# Mutations in a minibinder against a Parvimonas acetyltransferase

The target is the [ribosomal protein bS18]-alanine N-acetyltransferase of Parvimonas, and the binder is a helical protein of 65 residues.

Target sequence: MILYRYAENKDVFDILSLDNENFSNNFKEAFYLEYIKNQRVIVAEKEENVIGYVIFNQILDEAEIYKIVVLKELRKKQIAFKIIEFLLNELKKNNVKKIFLEVRKNNIPAINLYKKCGFINIREIVDYYNNPKENGIMMLKEVV

Starting binder sequence: GLEKELKELFRIQRSFLNTGDEERTRKSARELKKELSDEEVKELIELYKKYALESENIIIEMIKQ

The predicted pose of the binder on its target:
């Protein structure tokens, strides 16, 4: 059984471990602890282990998804989808009206996941990402 | 109010966080500042500090220039 919940300080090392395995842009421990303290991180937990997370922010009635990571061996569309679904429900409770994200143009699996969650492409940003240089796609979900 | 400008400043900060692109970030900050008086810039900085996490304060240096 997978539990979806706000992260706690005890989760930080599992989060850092997931980052290392996924070659994701690694934020430092202090950064994650600050976002955890402010309820800006949601984790998926299986058998007391963090197997995925999302980090986000909310400012007034807008929110932004920074990164979603799922354990490589358990990368099923459903875990990442359920993490986002949990987040969307929480943001709606918090009166969020618009949710933004950016994604590498060539990350087709992520784009398809976000489309299933109700995000639409709204802008292509030339050379938005580096290492390698790549266009970014800004996506938006409006909350009704 | 400065609500629209506040949201834009946070978007600029997020873009910098995601990309590390200082040149693009400084350019975006200058474009935002162009539409504001000096007093509005000070007010925007105070609003930003009210909502920002500590790790998000680096953008303040860029908008002051």
């Amino acid at each position: 059984m997978i539990l979806y919940r706000y992260a706690e300080n005890k989760d930080v090392f599992d989060i850092l471990s997931l980052d290392n395995e996924n070659f994701s842009n690694n934020f430092k421990e202090a950064f994650y602890l600050e976002y955890i303290k402010n309820q800006r991180v949601i984790v998926a937990e299986k058998e007391e282990n963090v197997i995925g997370y999302v980090i986000f922010n909310q400012i007034l009635d807008e929110a932004e998804i920074y990164k979603i990571v799922v354990l490589k061996e358990l990368r099923k569309k459903q875990i990442a989808f359920k993490i986002i679904e949990f987040l969307l429900n929480e943001l709606k409770k918090n009166n969020v009206k618009k949710i933004f994200l950016e994604v590498r143009k060539n990350n087709i699996p992520a784009i398809n996941l976000y489309k299933k969650c109700g995000f639409i492409n709204i802008r292509e940003i030339v050379d938005y990402y580096n290492n390698p240089k790549e266009n970014g796609i800004m996506m938006l979900k409006e909350v009704v | 109010g400065l609500e629209k400008e506040l949201k834009e400043l946070f978007r600029i900060q997020r873009s910098f966080l995601n990309t590390g692109d200082e040149e693009r970030t400084r350019k975006s900050a200058r474009e935002l500042k162009k539409e504001l008086s000096d007093e509005e810039v000070k007010e925007l900085i105070e609003l930003y500090k009210k909502y920002a996490l500590e790790s998000e304060n680096i953008i303040i240096e860029m908008i002051k220039q």

The site on the target combines acidic residues (Asp61, Glu62, Glu64, Glu102) with the nonpolar Ile59 and Leu60 and the aromatic Tyr66. It also includes a helical surface bearing Phe31, Glu34, Tyr35 and Asn38, and a loop spanning Val126 to Tyr129. All structures and binding effects described here, however plausible, are computed predictions and not measurements.

Each variant is made from the running best, initially the starting binder, and compared with it. Mutated positions always belong to the binder.

1. Tyr51Asn+Leu53Pro replaces a tyrosine resting on target Leu60 and a loop leucine lying against target Glu34, Tyr35 and Asn38. The variant is predicted to be deleterious. Asn51 only grazes the target, and Pro53 retains Tyr35 alone. Lost packing is a likely cause, although the two mutations cannot be separated.

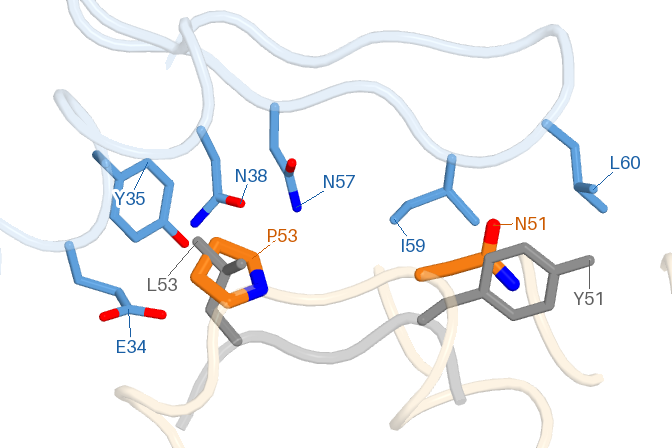
Tyr51Asn+Leu53Pro near target Glu34, Tyr35, Asn38 and Leu60, with old side chains in gray, new ones in orange and target residues in blue. Dashes in these pictures mark polar contacts in a single prediction; the description keeps to bonds found in a majority of the models.

2. Ser55Ala alters a helix 4 serine that touches target Phe31 and hydrogen-bonds to Glu34 through both side chain and backbone. The predicted effect is neutral, and the running best stands. Alanine preserves the packing and the backbone bond, suggesting that the hydroxyl is dispensable.

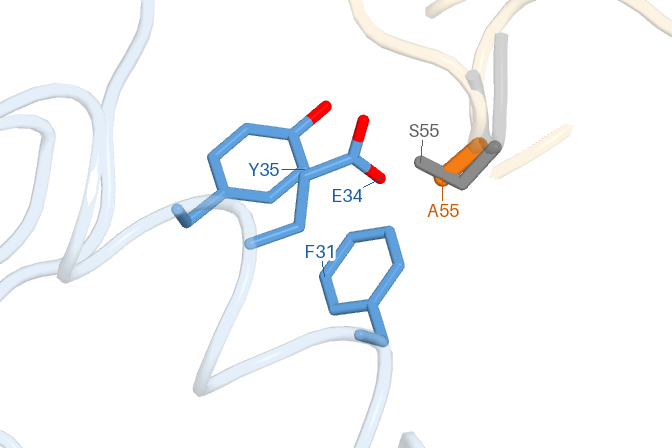
Ser55Ala beside target Phe31, Glu34 and Tyr35.

3. Arg24Gln+Ser55Gln changes the same serine and a helix 2 arginine that lies against target Tyr128 and bonds to the backbone of Val126 and Asp127. Together they are predicted to be damaging. Gln55 still meets Phe31 and Glu34, whereas Gln24 makes no lasting contact, so a weaker hold on the target loop may be responsible.

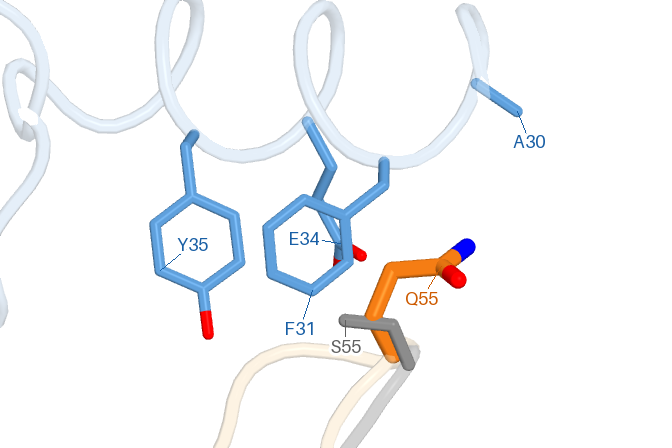
Ser55Gln with target Ala30, Phe31, Glu34 and Tyr35.

4. Glu54Gln+Ser55Ala removes the serine hydroxyl along with a negative charge close to target Glu34, to which both old residues form backbone hydrogen bonds. The pair is predicted to be tolerated, without gain, and is not retained. Gln54 scarcely reaches Glu34, and Ala55 keeps only Phe31. Lost hydrogen bonds may offset any relief of repulsion.

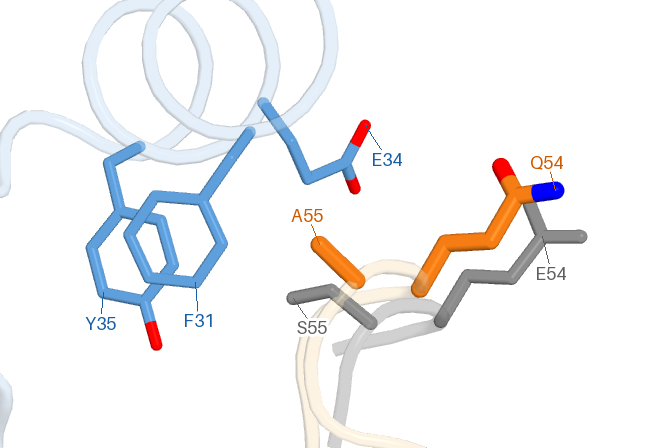
Glu54Gln+Ser55Ala facing target Phe31, Glu34 and Tyr35.

5. Arg14Leu+Leu53Ile replaces a helix 1 arginine that contacts target Tyr66 and forms salt bridges with Glu64 and Glu102, and the leucine on target Glu34, Tyr35 and Asn38. This variant is predicted to be beneficial and becomes the running best. Leu14 packs against Glu64 and Tyr66, while Ile53 adds target Arg40 to the leucine's partners. Burying charged groups costs hydration, so nonpolar packing may serve better than the salt bridges, but neither mutation is tested alone.

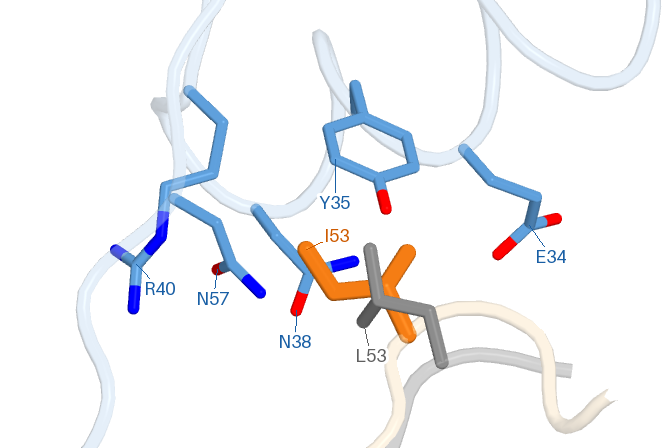
Leu53Ile among target Glu34, Tyr35, Asn38 and Arg40.

6. Leu14Phe+Asn18Tyr enlarges two helix 1 residues, the leucine on target Glu64 and Tyr66 and an asparagine that brushes target Tyr66 and Glu102. The result is predicted to be strongly deleterious. Phe14 keeps the same partners and Tyr18 reaches target Tyr129, but binder Arg24 no longer rests on target Tyr128. The added bulk may shift the binder within the site.

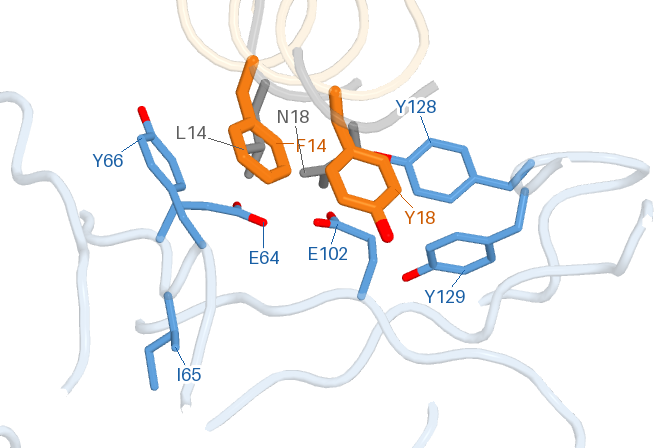
Leu14Phe+Asn18Tyr with target Glu64, Tyr66, Glu102, Tyr128 and Tyr129.

7. Ser15Gly removes a helix 1 side chain that touches and hydrogen-bonds to target Tyr128. Predicted to be advantageous, the mutation is carried forward. Glycine itself makes little contact, but binder Leu14 gains target Glu102, and binder Arg11 gains target Met138 and a backbone hydrogen bond with Glu64. The smaller residue probably lets the helix settle closer.

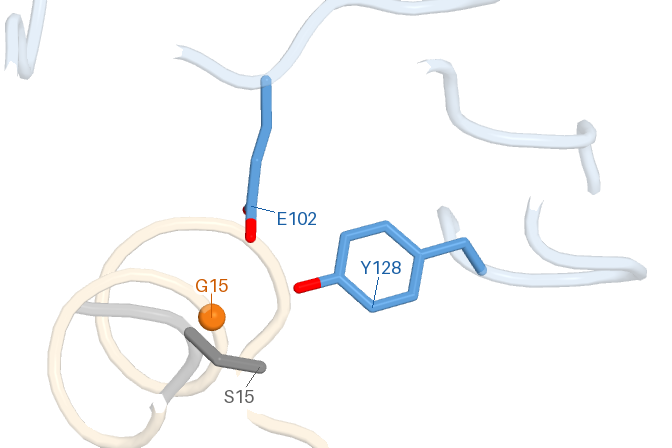
Ser15Gly near target Glu102 and Tyr128.

8. Gln13Tyr+Glu54Lys changes a helix 1 glutamine that hardly reaches target Tyr66 and a glutamate now lying against target Phe31, Glu34 and Tyr35. The combination is predicted to be beneficial, and both mutations join the running best. Tyr13 packs against Tyr66, Lys54 only skims Glu34, and binder Glu56 gains a hydrogen bond to target Tyr35. Aromatic packing and the removal of charge repulsion could each contribute.

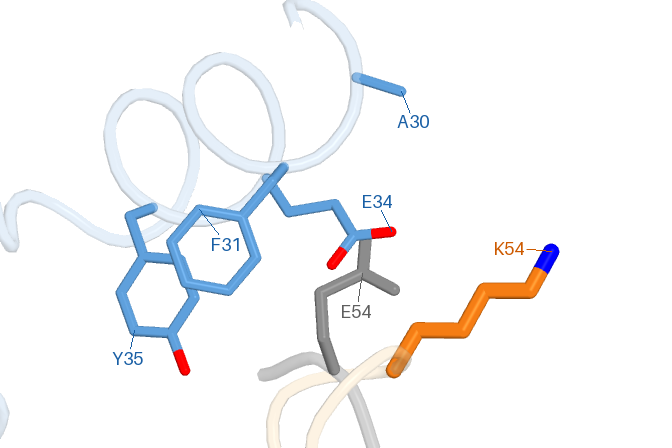
Glu54Lys beside target Ala30, Phe31, Glu34 and Tyr35.

9. Leu14Arg+Ile53Ser exchanges the leucine on target Glu64, Tyr66 and Glu102 and the isoleucine on target Glu34, Tyr35 and Asn38. A severely damaging effect is predicted. Arg14 recovers both salt bridges, and Ser53 bonds to Glu34 but gives up Tyr35 and Asn38. Binder Tyr13 also leaves Tyr66. The polar interactions apparently fail to repay the lost packing.

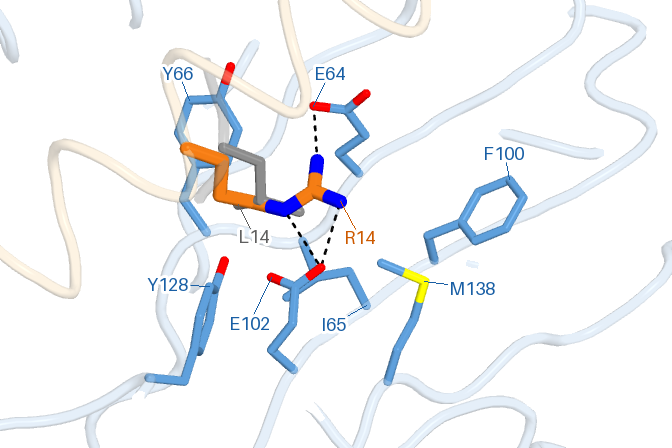
Leu14Arg among target Glu64, Tyr66, Phe100 and Glu102.

10. Leu6Phe+Arg24Met replaces a helix 1 leucine on target Ile59 and the arginine that engages target Tyr128 and the Asp127 backbone. The variant is predicted to be highly deleterious. Phe6 covers both Ile59 and Leu60, but Met24 has no stable partner. Methionine cannot donate the arginine's hydrogen bond, a plausible cause, though Phe6 may share the blame.

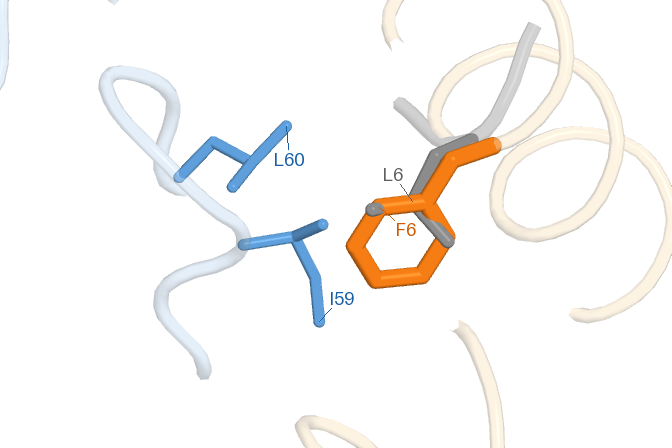
Leu6Phe next to target Ile59 and Leu60.

11. Thr19Val swaps a hydroxyl for a methyl group on a helix 1 residue touching target Tyr128. This is predicted to be damaging. Valine keeps Tyr128 and adds Tyr129, so the contacts do not explain the result.

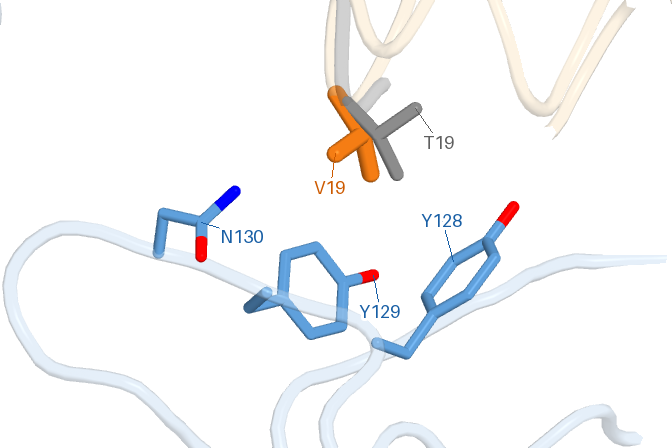
Thr19Val with target Tyr128, Tyr129 and Asn130.

12. Lys7Ile replaces a helix 1 lysine that lies along target Leu60 and Glu62 and forms salt bridges with Asp61 and Glu62. The mutation is predicted to be strongly deleterious. Isoleucine maintains the packing but neither bridge, which suggests that this acidic patch needs a positive partner.

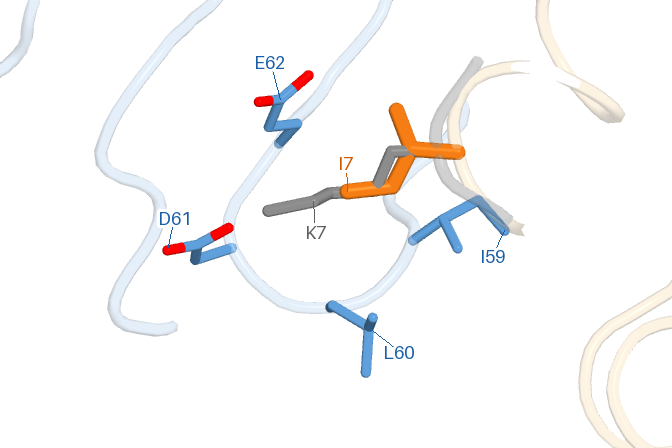
Lys7Ile near target Ile59, Leu60, Asp61 and Glu62.

13. Leu14Phe+Glu56Tyr alters the leucine on target Glu64, Tyr66 and Glu102 and a helix 4 glutamate hydrogen-bonded to target Tyr35, Asn57 and Tyr66. The pair is predicted to be very damaging. Phe14 retains its neighbours, but Tyr56 finds no steady contact. The lost hydrogen bonds may account for this, as may crowding by Phe14, which also appears in variant 6.

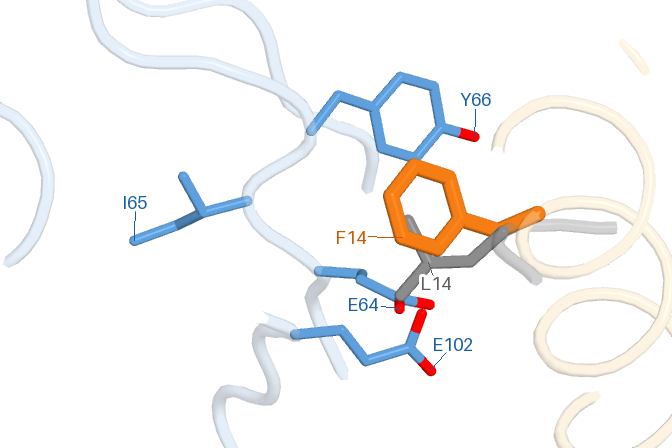
Leu14Phe against target Glu64, Ile65, Tyr66 and Glu102.

14. Phe10Tyr adds a hydroxyl to the helix 1 ring resting on target Ile59. The predicted effect is deleterious. Tyr10 stays on Ile59, while binder Glu56 loses its bond to target Tyr66. A polar group may be poorly accommodated at this nonpolar contact.

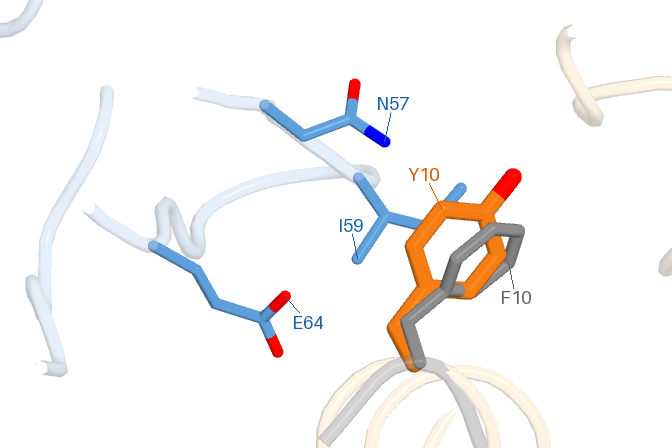
Phe10Tyr with target Asn57, Ile59 and Glu64.

15. Arg24Ile changes only the arginine that contacts target Tyr128 and the Asp127 backbone. It is predicted to be severely damaging. The binder cannot be placed reliably, so new contacts are unknown. As with glutamine and methionine, the loss of arginine's reach and charged hydrogen-bond donors is a likely explanation.

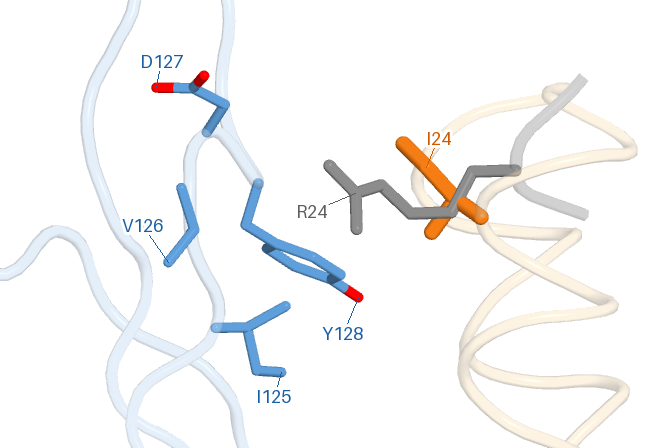
Arg24Ile with target Ile125, Val126, Asp127 and Tyr128.

16. Tyr13Arg+Gly15Ser replaces the tyrosine on target Tyr66 and the glycine that grazes target Glu102 and Tyr128. Jointly they are predicted to be highly deleterious. Arg13 makes only marginal contact, Ser15 bonds to Tyr128 again, and binder Arg11 loses its backbone bond with target Glu64. Serine probably undoes the fit gained in variant 7, and the lost aromatic contact may add to the cost.

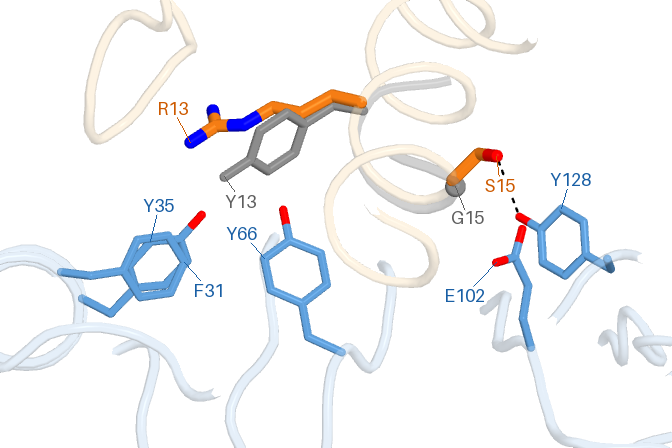
Tyr13Arg+Gly15Ser near target Phe31, Tyr35, Tyr66, Glu102 and Tyr128.

17. Phe10Val+Glu56Ile substitutes the ring on target Ile59 and the glutamate bonded to target Tyr35, Asn57 and Tyr66. A strongly damaging outcome is predicted. No dependable model of the complex emerges, so any explanation rests on chemistry alone: valine offers less packing surface, and the isoleucine side chain cannot hydrogen-bond.

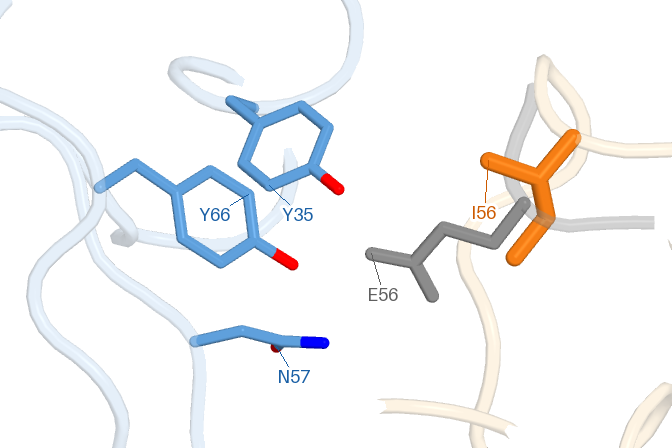
Glu56Ile with target Tyr35, Asn57 and Tyr66.

The overall best is variant 8, which carries Gln13Tyr+Arg14Leu+Ser15Gly+Leu53Ile+Glu54Lys. Its interface is modelled with confidence, and the mutations together are predicted to be highly advantageous relative to the start.

Final binder sequence: GLEKELKELFRIYLGFLNTGDEERTRKSARELKKELSDEEVKELIELYKKYAIKSENIIIEMIKQ

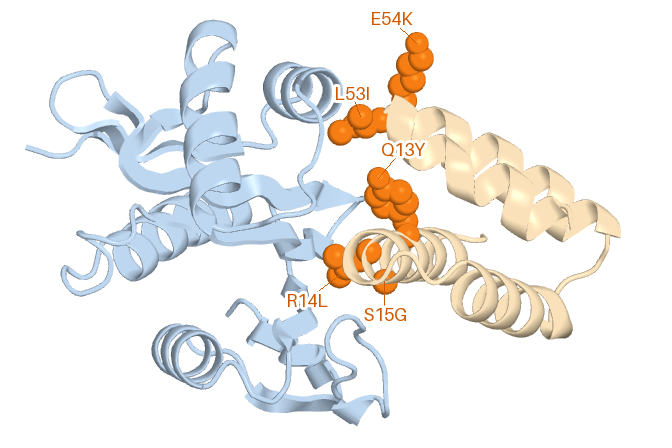
The final complex, with the target in pale blue, the binder in pale orange and side chains that differ from the start as orange spheres.

The predictions favor a binder with three polar anchors: Lys7 against target Asp61 and Glu62, Arg24 on target Asp127 and Tyr128, and Glu56 bonded to target Tyr35, Asn57 and Tyr66. Around these they favor packing by Phe10 on target Ile59, Tyr13 and Leu14 on target Tyr66, and Ile53 on the target helix. Glycine is preferred to serine at binder position 15, lysine is acceptable at 54, and 55 takes serine or alanine. The evidence for positions 13, 14, 53, 54 and 56 comes only from paired mutations.

The predictions disfavor nonpolar replacements for the anchors, a hydroxyl on the ring at position 10, valine at 19 and, less certainly, phenylalanine or arginine at 14 and proline or serine at 53. Although the site is acidic, positive charge appears to help only at particular positions, and an added salt bridge or hydrogen bond may not be worth a poorer fit.